Q: The target is a bacterial RusA family crossover junction endodeoxyribonuclease: MLPFEFIVTGSPVSLQTNNRTLLQNWKAKVRQAALDRLPVGASPIITPVRVIIAHYYKRQPPDIDNIIKPIIDGLNLVVYADDKQVTDLIVKRRNLKSLVNVQTIPAIIAQAFANDEPFVYVKIDVASEPFEL
The starting antibody Fv is: VH: EVQLVESGGGLVQPGGSLRLSCAASGFTDSYLMTTWVRQAPGKGLEWIGYIIVAFDKIYYASWAKSRSTISRDTSKNTVYLQMGSLRAEDMAVYYCARSPLSFLASPGAWGQGTTVTVSS VL: AIRMTQSPSSFSASTGDRVTITCQASESVSGLVSWYQQKPGKAPKLLIYYAKRLQSGVPSRFSGSGSGTDFTLTISSLQPEDFATYYCAQALPDDEFQIVFGGGTKVEIK

Computed backbone of the complex, before any changes:
Amino acid sequence: MLPFEFIVTGSPVSLQTNNRTLLQNWKAKVRQAALDRLPVGASPIITPVRVIIAHYYKRQPPDIDNIIKPIIDGLNLVVYADDKQVTDLIVKRRNLKSLVNVQTIPAIIAQAFANDEPFVYVKIDVASEPFEL
Amino acid sequence: EVQLVESGGGLVQPGGSLRLSCAASGFTDSYLMTTWVRQAPGKGLEWIGYIIVAFDKIYYASWAKSRSTISRDTSKNTVYLQMGSLRAEDMAVYYCARSPLSFLASPGAWGQGTTVTVSS
Amino acid sequence: AIRMTQSPSSFSASTGDRVTITCQASESVSGLVSWYQQKPGKAPKLLIYYAKRLQSGVPSRFSGSGSGTDFTLTISSLQPEDFATYYCAQALPDDEFQIVFGGGTKVEIK
């Protein structure tokens, strides 16, 4: 099943929001995006994983540490059994307005990038080797 | 062949406690979650709690937290439910269920149940 | 508190009928919705998981649909063995993780 990749359209909701409905809707959207890509009969990942989160934004993104927990929690029991399995975490943000003359665009991102609206790319992969920095 | 067998049911007095066992056999190493569910006579299904066995991660229904304990014995491939302060409304058939790896949130293997009767 | 409202609570139907059972979640949920069949004196049997995926060995006349708060189990042509009680359930894998069952729908012979 690894690497497992998916796209969530829209802007991520900060963990610190006072709007519980907005946060729950975002978590549900993340989970549904993962479920839509999940192979039929796939076994959940039970080993340590590396998670890459990349927020492609147009304006005023949330602090990148505040977008992590809603996304990681949304994947429990869908992609992996427990968020303790996330031993490696890489979080990025990229300004869509700054991405011009791009030579190579990963296929999974290409359609979302062409739509020119904010999105989040998520990748779950095997954890890095112990001493790989 | 996958089998789940609940045991430990029987007659208990109000204010007493129960200790139920869920023994698994025929699983080769493909279970991650054991769930306890009960059903009172003529009533619907009610979730009690579960354990993700690989991580010893345990969750309880809000109503069950204060008087329930889920635990396991890895050497026996067995999960336990202990519940105290029993009342008439705790009279039910108690099921254990396990999720295969591909259905962690949706248990597909169920035991036949063990009946707990609370005397009046 | 998160609730699943299942409707109807019971109804009568004939062999061959198209049967629809609904569940409504009190909050927006993902596709961690499942459907179970239970016959008297038996343990529940999983029919549908992840809202729409058919469990192995379950007849194709069963199907699941829905998203957000509204979910539906459909039996396209009711068979004699389908007279049973049906339950929906959802899993909510937040910090306090919960599994919540609907109240059940009894499908009776007309």
Where do they meet?

A: At a helical stretch around Arg31, a loop from Leu38 to Ile46, and a patch from Asn76 to Gln85. Binder residues are marked VH or VL and numbered sequentially along each chain; unmarked residues are the target's. All structures and binding effects are computed and would need experimental confirmation.

Q: The first round combines VH F55W with VL S28N, S30Y and D94S. VH Phe55 rests on Ala81 and Gln85; VL Ser28 touches Asn25, VL Ser30 hydrogen-bonds to Arg31, and VL Asp94 pairs with Lys27 and Arg31. Would binding be better or worse?

A: Far worse, by prediction, with no reliable pose. Losing polar partners for Arg31 may contribute.

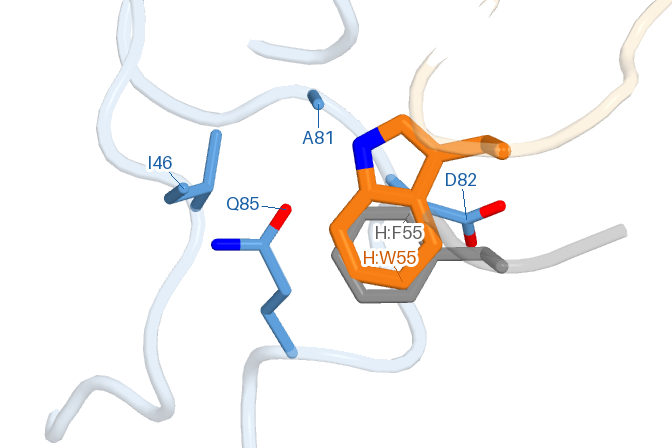
VH F55W beside Ile46, Ala81, Asp82 and Gln85, with the old side chain gray, the new orange and the target blue. These views use one predicted model apiece and draw its polar contacts as dashes; the text goes by what most predictions agree on, which may be fewer bonds.

Q: Next come VH L104Q, VL L32Y and VL R53K. VH Leu104 contacts Pro44, Leu77 and Ala81; VL Leu32 contacts Arg31 and Val78; VL Arg53 hydrogen-bonds to the backbone of Leu35, Leu38 and Pro39. Is binding kept, gained or lost?

A: Some is likely lost, and the pose is uncertain. Glutamine may suit that nonpolar patch poorly, and lysine offers fewer hydrogen-bond donors than arginine.

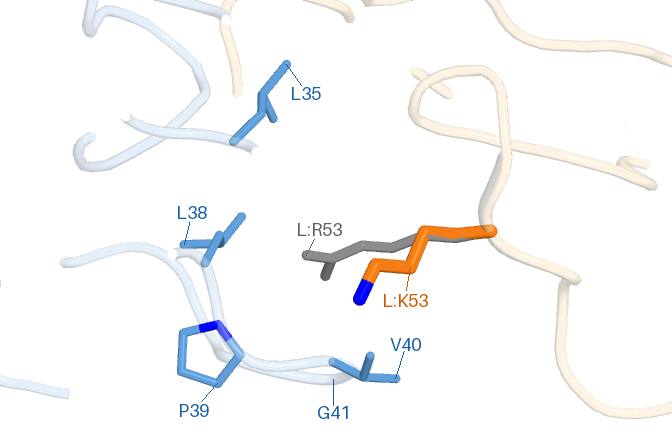
VL R53K near Leu35, Leu38 and Pro39, overlaid on the earlier pose.

Q: Do VH F55A and VL G31H, L32D and D95W make a better binder? They replace the phenylalanine on Ala81, a glycine grazing Gln32 and Leu35, the leucine on Val78, and an aspartate paired with Lys69 but near Asp73.

A: No, a much worse one is predicted, without a dependable pose. Sacrificing nonpolar packing and a salt bridge together could explain it.

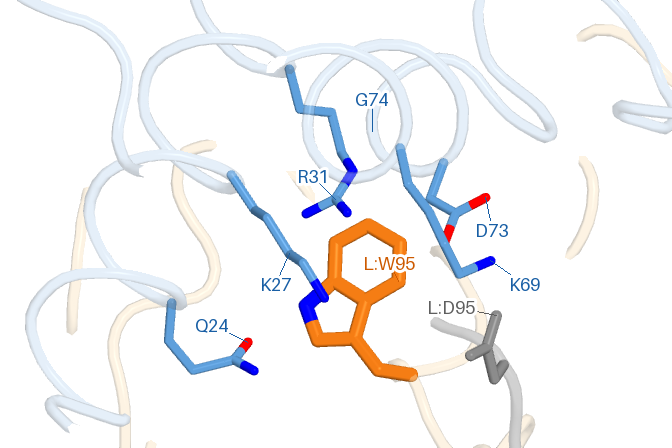
VL D95W near Lys69 and Asp73, overlaid on the earlier pose.

Q: VH Lys57 pairs with Asp82, VH Ser102 touches Gly41, and VL Pro93 contacts Arg31, Asn76 and Leu77. Do VH K57R, VH S102I and VL P93L reduce the hold?

A: Yes, the modelled hold is reduced. The arginine keeps Asp82 but nears positive Lys84, the isoleucine meets Ala42, and the leucine retains Arg31 and Leu77. VH Leu104 leaves Pode44 and Ala81, which may be the cost.

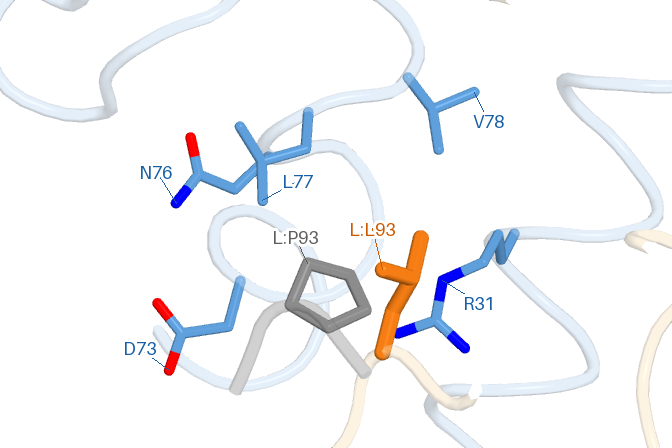
VL P93L beside Arg31, Asn76 and Leu77.

Q: Do VL L32I, Y50T and P93S destabilize the association? The old residues sit on Arg31 and Val78, on Leu35 and Leu38, and on Arg31, Asn76 and Leu77, respectively.

A: No, predicted stability is about the same. The binder shifts: the threonine loses contact, the isoleucine takes up Leu35, and a backbone hydrogen bond links the serine to Arg31. Gains apparently offset losses, and the starting design stays.

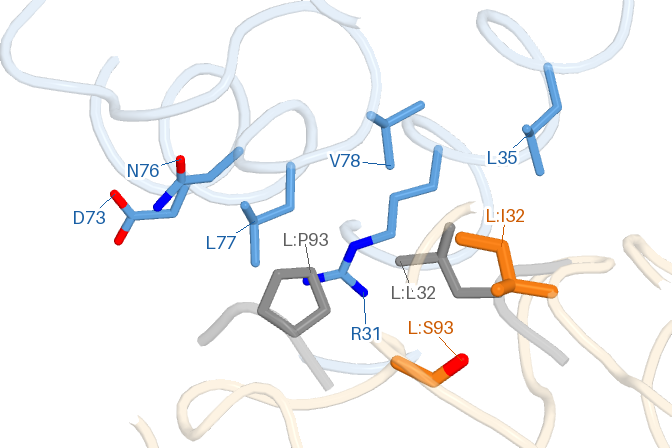
VL L32I and P93S near Arg31, Leu35 and Leu77.

Q: VH Ile52 grazes Ala81, VL Ser28 touches Asn25, and VL Gly31 brushes Gln32 and Leu35. What is the impact of VH I52Q, VL S28N and VL G31S?

A: Predicted binding strength increases, making this the best design so far. In a shifted pose, VH Gln52 hydrogen-bonds to Ala81's backbone, VL Asn28 to Asn25, and VL Ser31 to Gln32. Turning simple contacts into hydrogen bonds plausibly helps, though no mutation is isolated.

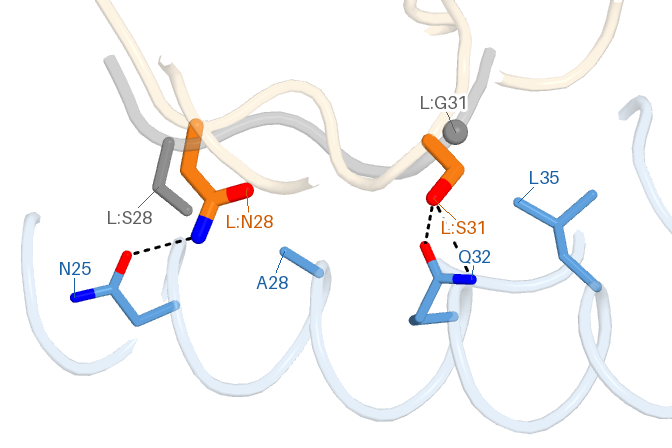
VL S28N and G31S beside Asn25, Ala28, Gln32 and Leu35.

Q: On that design, would VH M33I and K57R bind better or worse? The methionine has no lasting contact; the lysine pairs with Asp82.

A: Worse, the prediction suggests. The isoleucine stays clear of the target, while the arginine keeps Asp82 and presses against Lys84. Repulsion or altered packing within VH could be responsible.

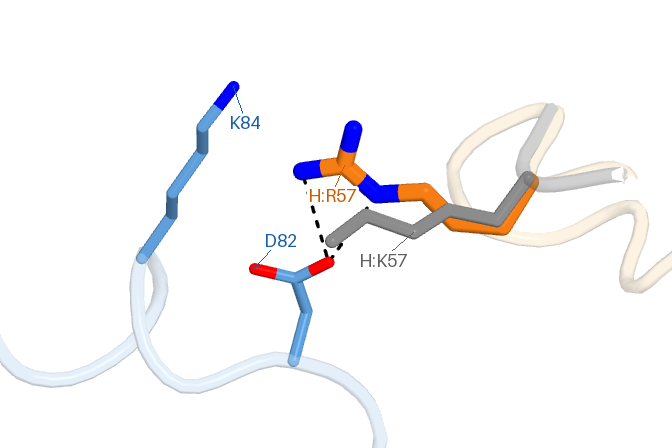
VH K57R with Asp82 and Lys84.

Q: VL Ser31 hydrogen-bonds to Gln32, and VL Arg53 to the backbone of Leu35 and Leu38. Do VL S31Q and R53W keep, gain or lose binding?

A: They likely lose some. The pose moves; glutamine still bonds to Gln32, but tryptophan merely rests on Val40. The missing backbone bonds are a plausible cause.

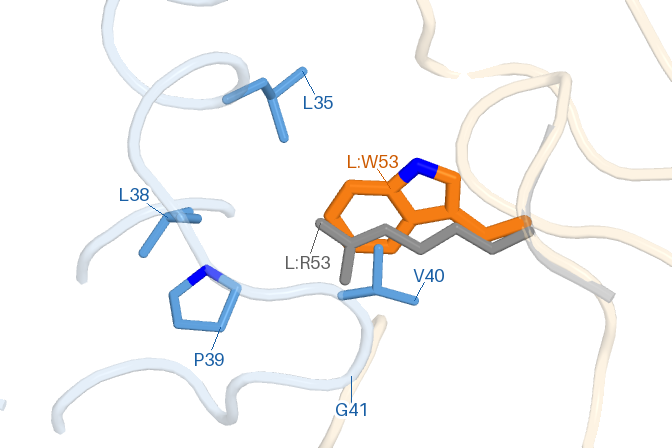
VL R53W near Leu35, Leu38 and Val40, with the old binder overlaid on the new pose.

Q: Do VH Q52P, L101N and S102Q with VL P93Q improve the binder? VH Gln52 bonds to Ala81; VH Leu101 nestles against Pro44, Leu77, Val78, Tyr80 and Ala81; the other two touch Leu77, the serine only faintly.

A: No, it is predicted to be far worse. The binder shifts, the proline and asparagine lose contact, and VH Lys57 leaves Asp82. VH Gln102 bonds to Ser43, but VL Gln93 only skims the target. Proline's inability to donate a hydrogen bond may contribute.

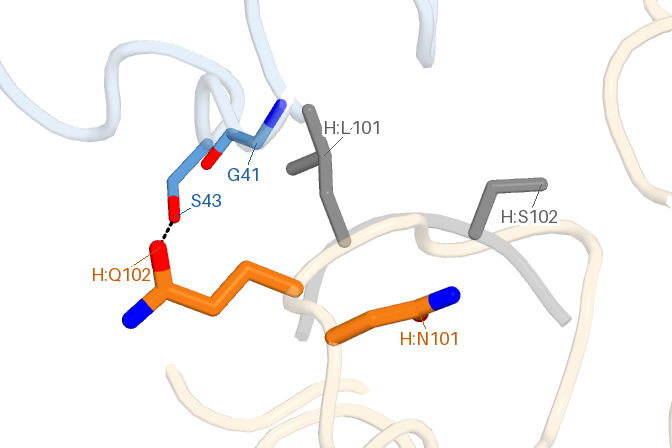
VH L101N and S102Q near Gly41 and Ser43, with the old binder overlaid on the new pose.

Q: Do VH K57R, L101E and A105T with VL P93L weaken the hold? They replace the lysine on Asp82, that nestled leucine, an alanine without steady contact, and the proline on Leu77.

A: No, the predicted hold becomes firmer, and all four carry forward. VH Arg57 keeps Asp82, VH Glu101 grazes Ser43 and Pro44, VH Thr105 brushes Leu77, and VL Leu93 lacks steady contact. VH Leu104 regains Pro44 and Ala81, perhaps compensating for the lost leucine. K57R and P93L also appear in losing rounds, so context seems to matter.

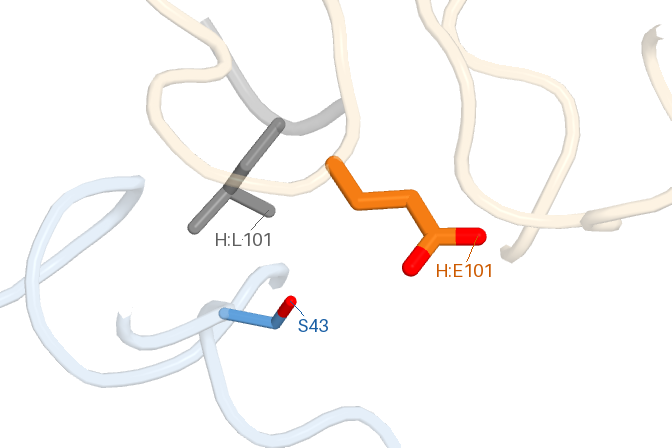
VH L101E near Ser43, with the old binder overlaid on the new pose.

Q: VH Leu32 lacks steady contact, VH Ser102 touches Gly41, and VL Phe97 lies on Leu77. Do VH L32Y, VH S102G and VL F97H make the association less stable?

A: Yes, in the model. Neither tyrosine nor histidine engages the target, and glycine only skims the loop. Uncovering nonpolar Leu77 may be costly.

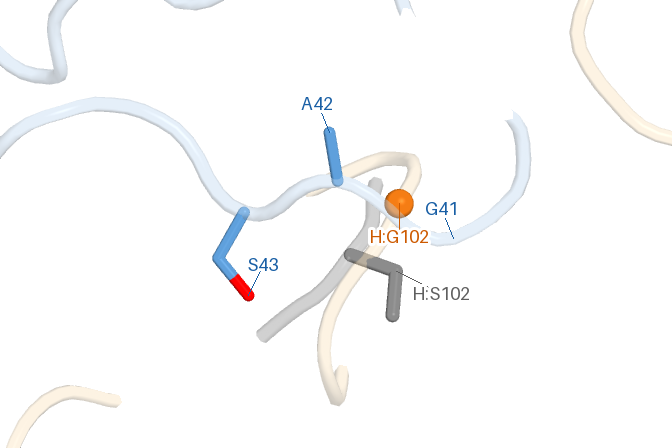
VH S102G beside Gly41, Ala42 and Ser43.

Q: What is the impact of VH E101L, VH L104W and VL R53V? The glutamate grazes Ser43 and Pro44, the leucine covers Pro44, Leu77 and Ala81, and the arginine bonds to the backbone of Leu35 and Leu38.

A: Computed binding strength decreases. The restored leucine only brushes the loop, and tryptophan covers the same patch. Valine just grazes Val40, again suggesting that the arginine's bonds matter.

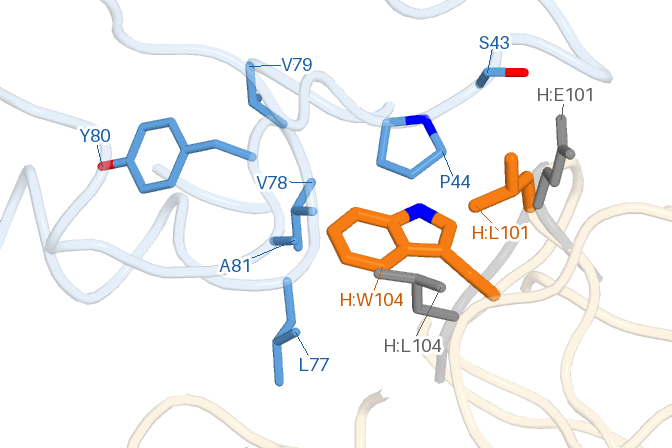
VH L104W and E101L near Ser43, Pro44, Leu77 and Ala81.

Q: VH Ser102 touches Gly41, while VH Ser106 has no lasting contact. Would VH S102Q and S106A bind better or worse?

A: Better, by prediction, and both stay in the best design so far. Glutamine still touches Gly41, alanine remains uninvolved, and VL Glu27 loses its salt bridge to Arg20. The contacts don't explain the gain.

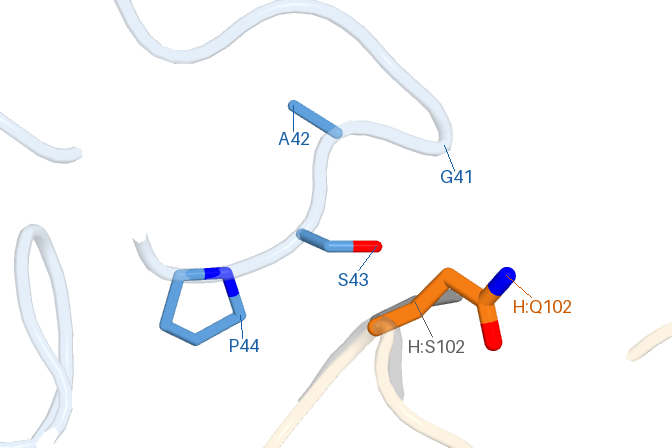
VH S102Q beside Gly41, Ala42, Ser43 and Pro44.

Q: VH Leu32 grazes Ile46, VH Glu101 touches Ser43, VL Ser30 bonds to Arg31 and Ala28's backbone, and VL Leu93 contacts Arg31 and Leu77. Do VH L32I and E101M with VL S30T and L93T keep, gain or lose binding?

A: A loss is expected. Isoleucine brushes Ile46 and Ala81, methionine adds Pro44, and both threonines bond to Arg31. The Ala28 bond disappears, but an earlier round improves despite losing it, so the cause is unclear.

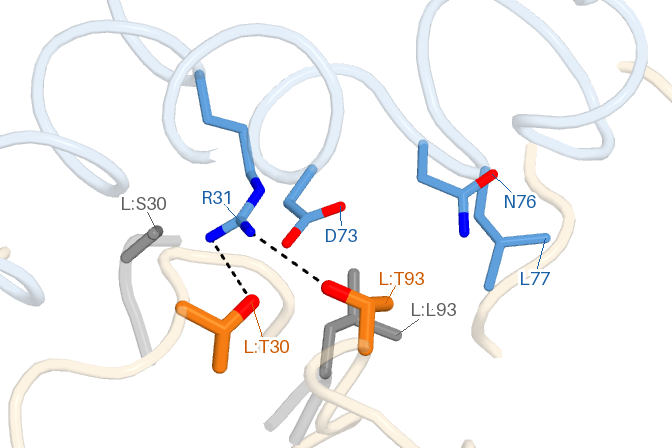
VL S30T and L93T near Arg31 and Leu77, with the old binder overlaid on the new pose.

Q: Do VH M33I, VH F55Y and VL F97N make a better binder? The methionine lacks steady contact, VH Phe55 lies on Ala81, Asp82 and Gln85, and VL Phe97 on Leu77.

A: No, a worse one is predicted. Isoleucine grazes Leu77, tyrosine trades Ala81 and Gln85 for Lys84, and asparagine loses Leu77. Reduced nonpolar packing is a possible reason.

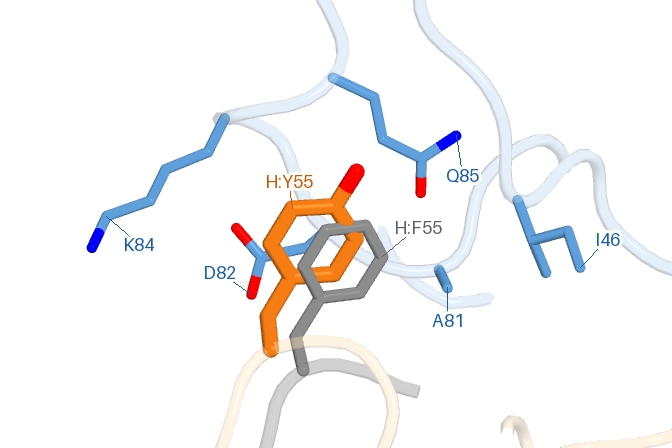
VH F55Y near Ala81, Asp82, Lys84 and Gln85.

Q: Which design is best overall?

A: The one carrying VH I52Q, K57R, L101E, S102Q, A105T and S106A with VL S28N, G31S and P93L. It is predicted to bind far better than the start, with a confidently modelled interface: VH: EVQLVESGGGLVQPGGSLRLSCAASGFTDSYLMTTWVRQAPGKGLEWIGYIQVAFDRIYYASWAKSRSTISRDTSKNTVYLQMGSLRAEDMAVYYCARSPEQFLTAPGAWGQGTTVTVSS VL: AIRMTQSPSSFSASTGDRVTITCQASENVSSLVSWYQQKPGKAPKLLIYYAKRLQSGVPSRFSGSGSGTDFTLTISSLQPEDFATYYCAQALLDDEFQIVFGGGTKVEIK

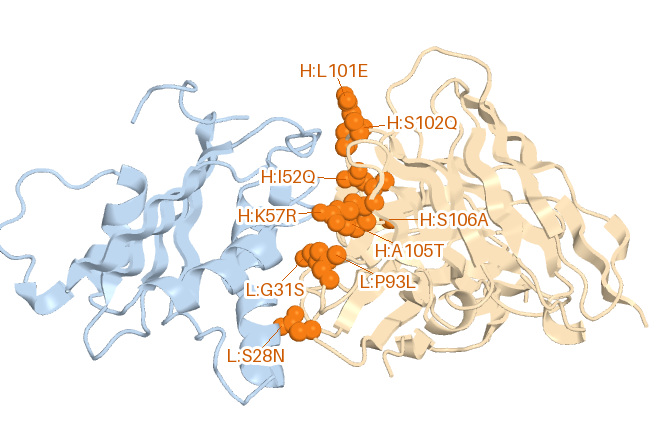
The final complex, with the target pale blue, the binder pale orange and side chains that differ from the start as orange spheres.

Q: What does this target want from a binder?

A: The predictions favor nonpolar cover for Leu77 and Ala81, from VH Leu104, VH Phe55 and VL Phe97, surrounded by hydrogen bonds. These come from VH Gln52 to Ala81's backbone, small polar residues at VL 28, 30 and 31 along the helix, and VL Arg53 to the backbone around Leu38. A positive side chain at VH 57 pairs with Asp82.

They disfavor replacing VL Arg53 or VH Phe55, and polar substitutes for VH Leu104 or VL Phe97. Every round changes several residues, so these preferences remain inferences.